# Fitting an antibody to an acidic loop and its neighboring helix

How does an antibody grip a surface where carboxylates lie among hydrophobic side chains? Covering the oily groups is favorable, but covering an acid costs it water, which a hydrogen bond or salt bridge must replace. That was the problem posed by a loop, a helix and nearby strands of our target, a DUF6894 domain-containing protein from Sphingomonadaceae.

Target sequence: MGRYFFHLRDHTDEMLDPDGVELSGIVEACSVALEAARDTLSHDMKNGVLDLRYRIDVEHAVAGLVHSLPFKQAFSVIELD

Starting antibody Fv: VH: EVQLVQSGAEVKKPGSSVKVSCKASGGIFSDYDISWVRQAPGQGLEWMGVIYPLYGTTNYAQKFQGRVTITADESTSTAYMELSSLRSEDTAVYYCARSLTGGIEPPYWGQGTLVTVSS VL: NFMLTQPHSVSESPGKTVTISCTRSSGSGYIPSVQWYQQRPGSAPTTVIYENSKRPSGVPDRFSGSIDSSSNSASLTISGLKTEDEADYYCQSREIVRQIYVFGGGTKLTVL

Structure prediction before any mutation:
Amino acid sequence: MGRYFFHLRDHTDEMLDPDGVELSGIVEACSVALEAARDTLSHDMKNGVLDLRYRIDVEHAVAGLVHSLPFKQAFSVIELD
Amino acid sequence: EVQLVQSGAEVKKPGSSVKVSCKASGGIFSDYDISWVRQAPGQGLEWMGVIYPLYGTTNYAQKFQGRVTITADESTSTAYMELSSLRSEDTAVYYCARSLTGGIEPPYWGQGTLVTVSS
Amino acid sequence: NFMLTQPHSVSESPGKTVTISCTRSSGSGYIPSVQWYQQRPGSAPTTVIYENSKRPSGVPDRFSGSIDSSSNSASLTISGLKTEDEADYYCQSREIVRQIYVFGGGTKLTVL
Repeated sequence: MGRYFFHLRDHTDEMLDPDGVELSGIVEACSVALEAARDTLSHDMKNGVLDLRYRIDVEHAVAGLVHSLPFKQAFSVIELD
Repeated sequence: EVQLVQSGAEVKKPGSSVKVSCKASGGIFSDYDISWVRQAPGQGLEWMGVIYPLYGTTNYAQKFQGRVTITADESTSTAYMELSSLRSEDTAVYYCARSLTGGIEPPYWGQGTLVTVSS
Repeated sequence: NFMLTQPHSVSESPGKTVTISCTRSSGSGYIPSVQWYQQRPGSAPTTVIYENSKRPSGVPDRFSGSIDSSSNSASLTISGLKTEDEADYYCQSREIVRQIYVFGGGTKLTVL
């Protein structure tokens, strides 16, 4: 029920989503953002890098910014104590 | 009316490069993204990359990174795909496809350009 | 790895209904912005469905598209099947953020 855009941003730079996607609502958009963050992190990890400088900003075509997901919040770290 | 007209068929030797053009008509050129897709004989569609003229950015499939260059010339409403270090496996029909941002128009396809790489 | 899986082939009789599936290989509820292309032998692809369920002008309403988020899949449905519908059909989507476009492997539709 609206078009959502998934922009990649850090402190100074951005890669804008020029197309967006039609989604049923914010719950679905948050799930899409989480999956997209994890896809990007997985690709970076295959190259030996964990780059946590970025966030995904979810913009609704009408309402503007509706969600922001920092990459470090897309996963959990489990370590031995 | 959106039309995409590609340059004619080419025969190339291994190790050379090919540059295929895709002239677009209709709409404002920079409002569209342009993808390049190839199809080897008897095979499916394989995405190569995209250019977003409004932002001046490109993105390439990992398989072609380092060998493909996609450019656009807004003054002539023409996109280009150049593939270097050609091999026989690059023999395929190369298509351009154009989509308006925001999903309000269907993607439109060029007629295809056969590139044959033979020794 | 974002992959789209389609059946290799499907067949059905004229006048009947066929459904072609397109399933994302990973993730849950995430197969947005799906296009469907028809390709007849020797011809360029043409768009029969875009943005999940929209039909371009000139495409008959017997072509329909849908998304099922619970199964990470999209479907192209062709009702009132005609012999002229015999073609290869490709689904296409993209990875969001990385902006990698992905095609399914294609489905050969035979009309018997």

Every structure and outcome here was computed, and none was confirmed by experiment. I'll call antibody residues heavy or light, numbered sequentially along each chain; all others belong to the target.

## 1. Light Q99N

In CDR-L3, light Q99 hydrogen-bonded to the backbone of target L16. The Q99N variant was a stronger predicted binder than the start and became the working design. Asparagine only grazed P18, but heavy G102 gained a backbone hydrogen bond to that proline, so the benefit may have been indirect.

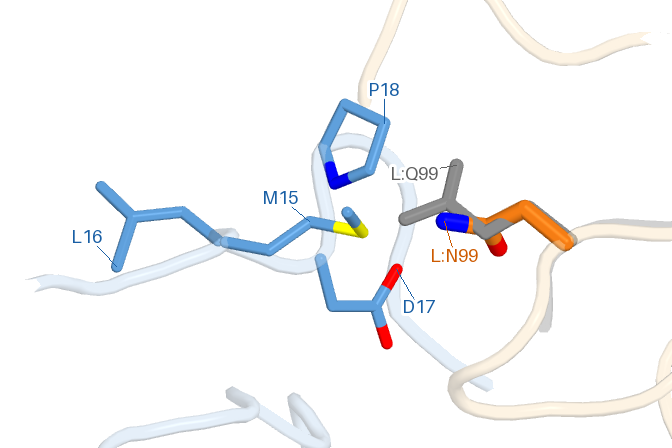
Light Q99N beside target M15 to P18, with the old side chain gray, the new one orange and target residues blue. Dashes in these pictures mark polar contacts in a single prediction; the description keeps to bonds found in a majority of the models.

## 2. Light Y30L, P32V and S33G

In CDR-L1, light Y30 lay against target E28, S31 and V32, while light P32 rested on V21 and light S33 skimmed it. According to the prediction, this candidate bound far better, and all three changes stayed. Leucine covered S31, V32 and E35, valine spanned V21 and V32, and glycine remained close to V21. Better hydrophobic fit seemed likely, though no single change could claim the credit.

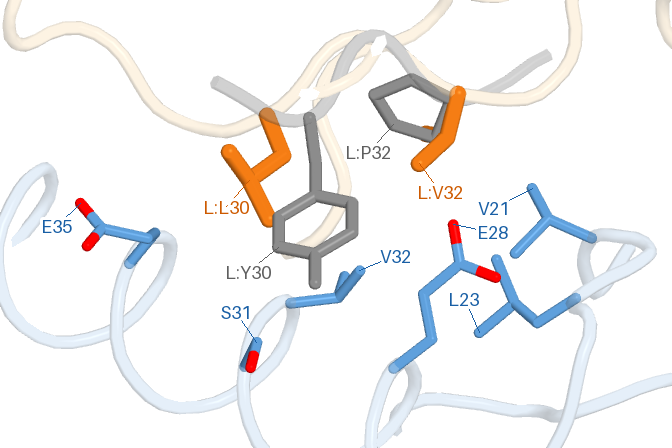
Light Y30L and P32V with target V21, E28, S31, V32 and E35.

## 3. Light G29I

Light G29 brushed E35 and D39 on the target helix. G29I appeared highly detrimental to predicted binding and was dropped. The candidate could not be placed reliably, so crowding by the branched side chain remained a guess.

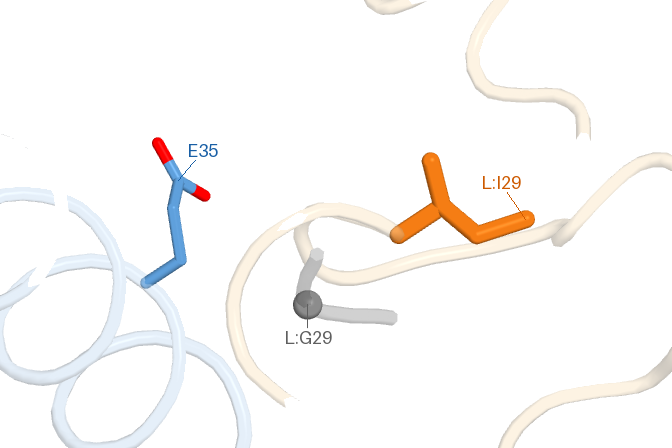
Light G29I near target E35, with the variant laid onto the earlier pose.

## 4. Heavy D33S

In CDR-H1, heavy D33 sat near another acid, target D19. With D33S, modelled engagement of the target intensified, and the change joined the working design. Serine made no lasting contact, which suggested that the gain came from removing repulsion.

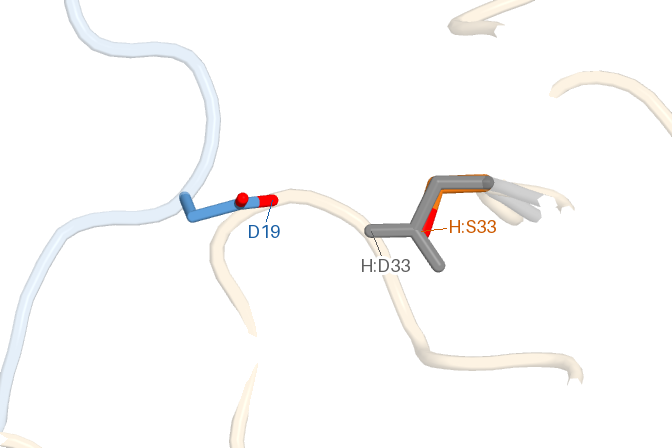
Heavy D33S and target D19.

## 5. Light R94K

Light R94 formed a salt bridge with target D17, hydrogen-bonded to the G20 backbone and leaned on V21. R94K hardly moved predicted binding, so arginine stayed. Lysine lost the hydrogen bond but kept the bridge and the packing, which apparently sufficed.

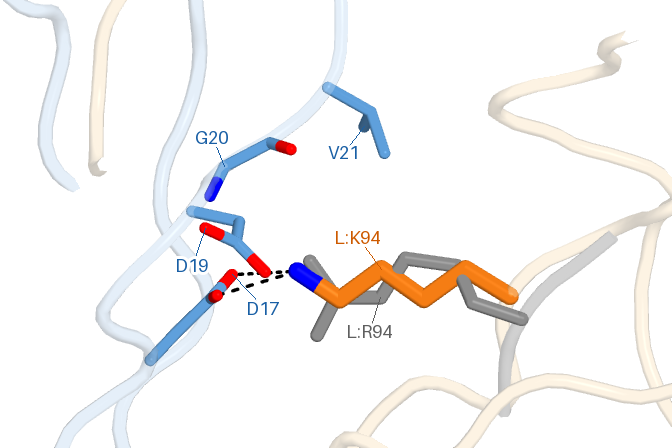
Light R94K with target D17, G20 and V21.

## 6. Light I96V

Light I96 nestled against the target's hydrophobic F6, V32 and A36. The I96V variant was about level with the working design in predicted binding and was not kept. Valine, one carbon smaller, still reached F6 and V32, perhaps the more important part of that patch.

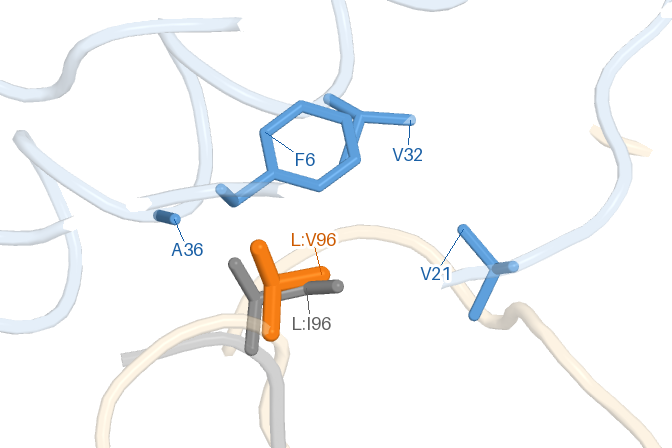
Light I96V with target F6, V32 and A36.

## 7. Heavy G103W

In CDR-H3, heavy G103 hydrogen-bonded to target R3 through its backbone. According to the prediction, the G103W variant bound worse, so glycine remained. Tryptophan lay against R3 without that bond, and heavy G102 and I104 lost contacts too. The large ring probably displaced the loop.

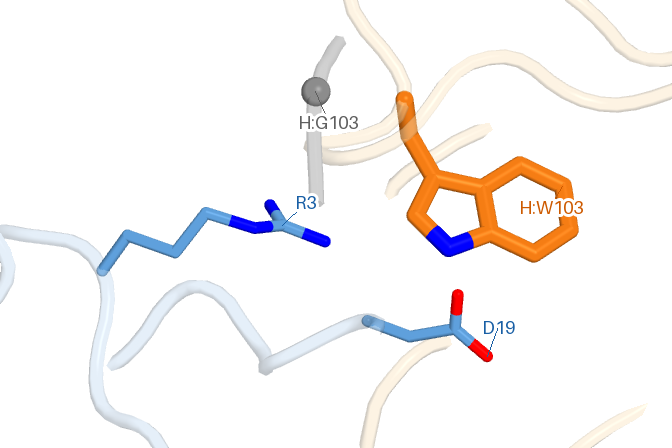
Heavy G103W near target R3 and D19, with the old binder laid onto the new pose.

## 8. Light N99Y

Light N99 made only glancing contact with target D17, P18 and D19. N99Y appeared inconsequential for computed binding and was set aside. Yet tyrosine hydrogen-bonded to the backbones of F6, L8 and M15 and lay along M15 to P18. Losses elsewhere, including the bond from light R94 to G20, may have offset these gains.

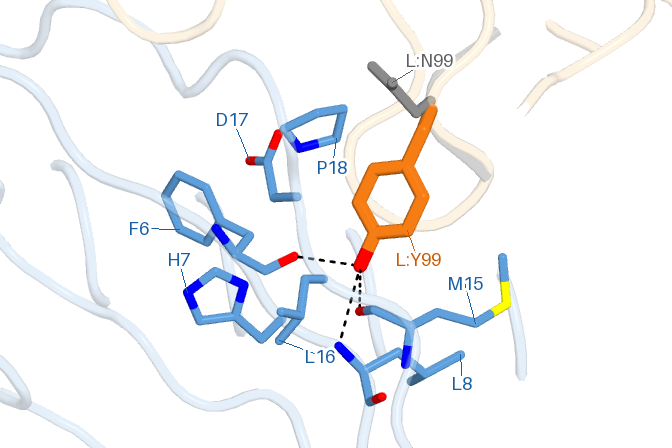
Light N99Y with target F6, L8 and M15 to P18.

## 9. Light S28L

Light S28 scarcely reached target D39. With S28L, predicted engagement waned, and serine was retained. Leucine settled against R38 and D39, but heavy I104 left R3 and E22. Adding bulk at the helix may have shifted the antibody at the heavy chain's expense.

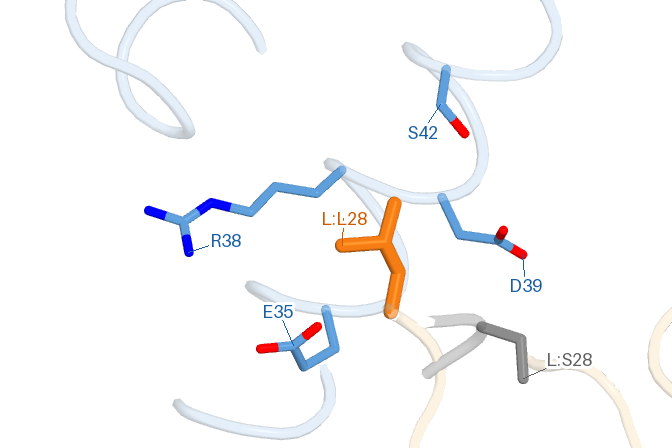
Light S28L near target R38 and D39, with the old binder laid onto the new pose.

## 10. Heavy Y52R with light L30K and Y101W

Heavy Y52 covered target P18 and D19, both it and light Y101 hydrogen-bonded to D19, and light L30 lay on the helix. Together, the changes impaired predicted binding, and none was kept. In a shifted pose, arginine met P18 and the L16 backbone, lysine grazed E35, and tryptophan found no stable partner. Lost tyrosine bonds and lost helix packing were both plausible causes.

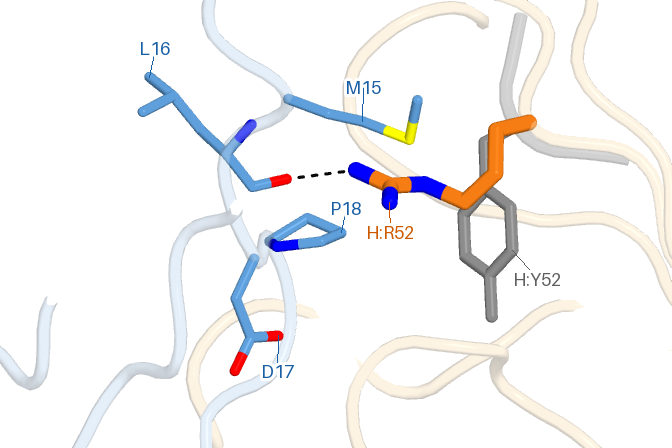
Heavy Y52R near target L16 and P18, with the old binder laid onto the new pose.

## 11. Light N99K

Light N99 still sat loosely beside target D17 to D19. The N99K variant was essentially no different in predicted binding, so asparagine stayed. Lysine hydrogen-bonded to the F6 backbone and touched M15 and D17. Since lysine and tyrosine both matched asparagine, size alone could not explain glutamine's poorer showing.

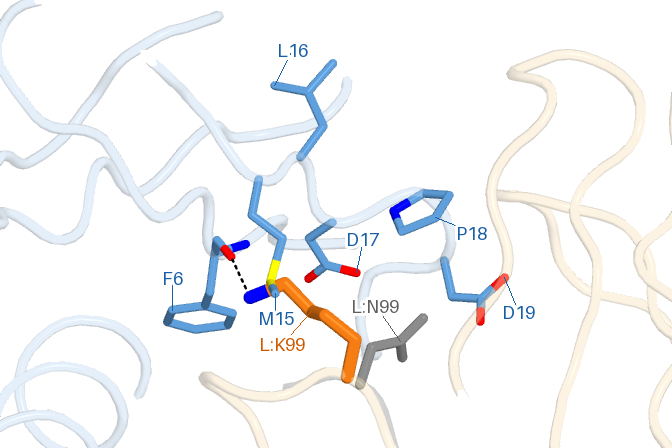
Light N99K with target F6, M15 and D17.

## 12. Heavy Y52F

Heavy Y52 rested on target P18 and D19 and hydrogen-bonded to the latter. According to the prediction, the Y52F variant bound far worse, and tyrosine was kept. Phenylalanine preserved the packing but lost the bond, and several CDR-H3 contacts vanished. The hydroxyl probably compensated the carboxylate for being covered by the ring.

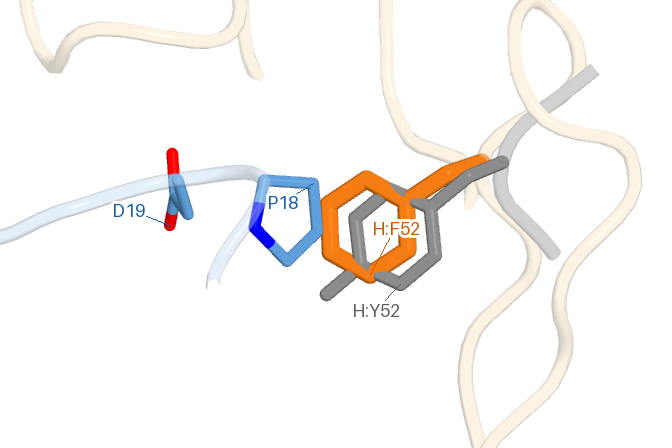
Heavy Y52F with target P18 and D19.

## 13. Heavy Y52R with light G29R and Y101F

Both tyrosines hydrogen-bonded to target D19, while light G29 skirted E35 and D39. The combination appeared severely detrimental to modelled binding and was discarded. Heavy R52 touched P18, light R29 only brushed E35, and light F101 held no steady contact. Depriving D19 of partners or replacing the glycine could each have contributed.

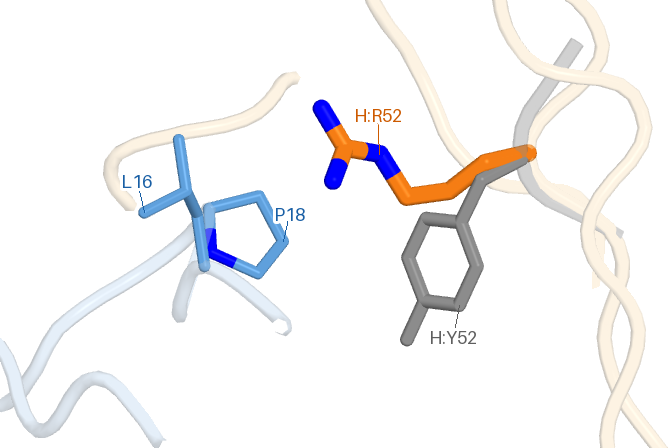
Heavy Y52R beside target L16 and P18, with the old binder laid onto the new pose.

## 14. Light G29S

Light G29, just within reach of target E35 and D39, next received a small side chain. With G29S, predicted engagement waned sharply, so glycine stayed. Serine hydrogen-bonded to the E35 backbone, but light L30 came away from target S31 and V32. Taken with isoleucine, this suggested a need for glycine's small size or backbone freedom.

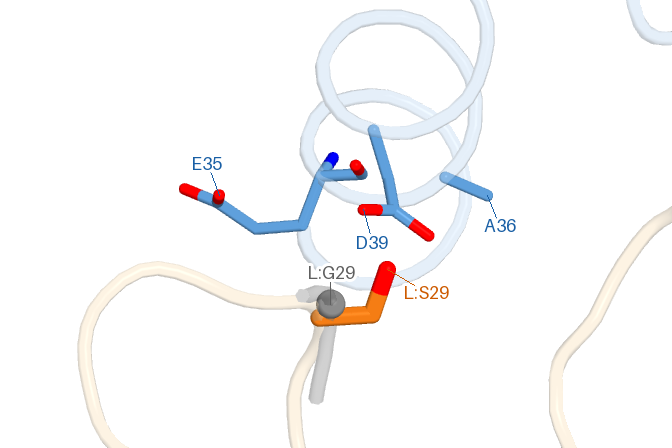
Light G29S with target E35, A36 and D39.

## 15. Light G33F

Light G33 made faint contact with target V21. G33F greatly impaired predicted binding and was rejected. The ring lay against V21, but heavy G102 and G103 lost backbone bonds, and light E51 ended up near the like-charged E22. There was probably no room for it without disturbing both chains.

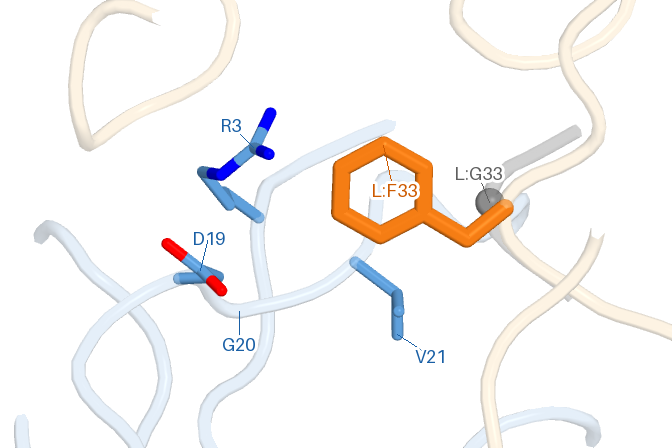
Light G33F with target R3 and D19 to V21.

## 16. Heavy Y55F and G102E with light L30F

Heavy Y55 touched target P18, heavy G102 bonded through its backbone to R3 and P18, and light L30 covered the helix. This variant was a far weaker predicted binder, leaving the working design unchanged. Heavy F55 moved to L16, while heavy E102 and light F30 made no lasting contact. Disruption of CDR-H3 and the helix packing seemed likely, but the changes could not be judged separately.

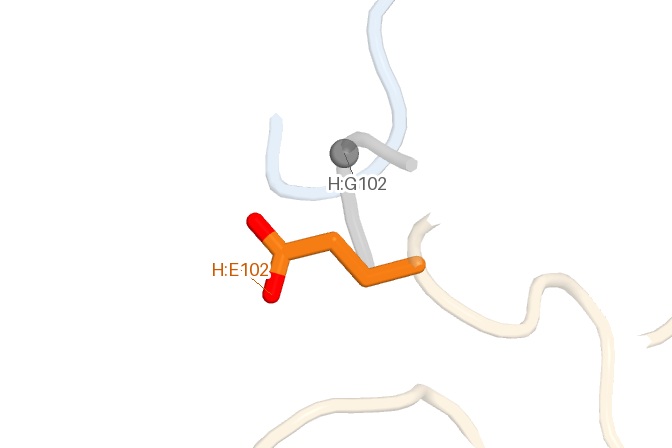
Heavy G102E, with the old binder laid onto the new pose and no target residue near enough to draw.

## What this target wanted

The best design overall was candidate 4, carrying light Q99N, Y30L, P32V and S33G with heavy D33S. It was predicted to bind far better than the start, through a confidently modelled interface.

Final sequence: VH: EVQLVQSGAEVKKPGSSVKVSCKASGGIFSDYSISWVRQAPGQGLEWMGVIYPLYGTTNYAQKFQGRVTITADESTSTAYMELSSLRSEDTAVYYCARSLTGGIEPPYWGQGTLVTVSS VL: NFMLTQPHSVSESPGKTVTISCTRSSGSGLIVGVQWYQQRPGSAPTTVIYENSKRPSGVPDRFSGSIDSSSNSASLTISGLKTEDEADYYCQSREIVRNIYVFGGGTKLTVL

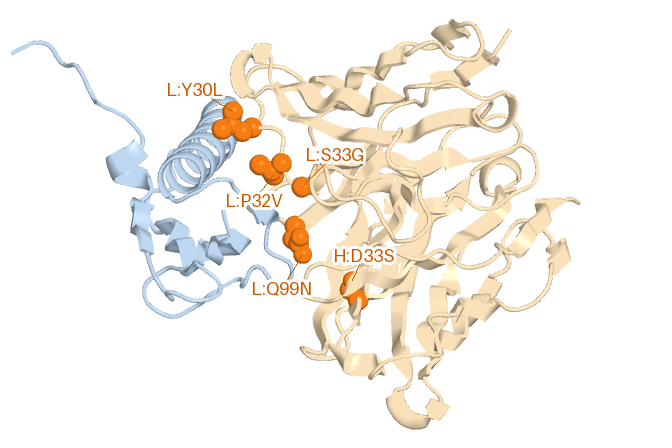
The final complex, with the target pale blue, the binder pale orange and side chains that differ from the start as orange spheres.

At the acidic loop, the predictions favored a partner for each carboxylate. Target D19 took hydrogen bonds from heavy Y52, whose hydroxyl mattered greatly, and from light Y101, which was never changed alone. It preferred neutral serine to an acid at heavy 33. Target D17 accepted either arginine or lysine at light 94.

Over the helix and strands, the favored design used aliphatic side chains: light L30, light V32, and isoleucine or valine at light 96. Target R3 was held by light E51 and the backbones of heavy G102 and G103. Light 99 tolerated asparagine, tyrosine or lysine.

The predictions argued against replacing glycine at light 29, and against bulk at light 28, light 33 or heavy 103. At each of these positions, a side chain that gained a contact of its own cost the antibody others elsewhere.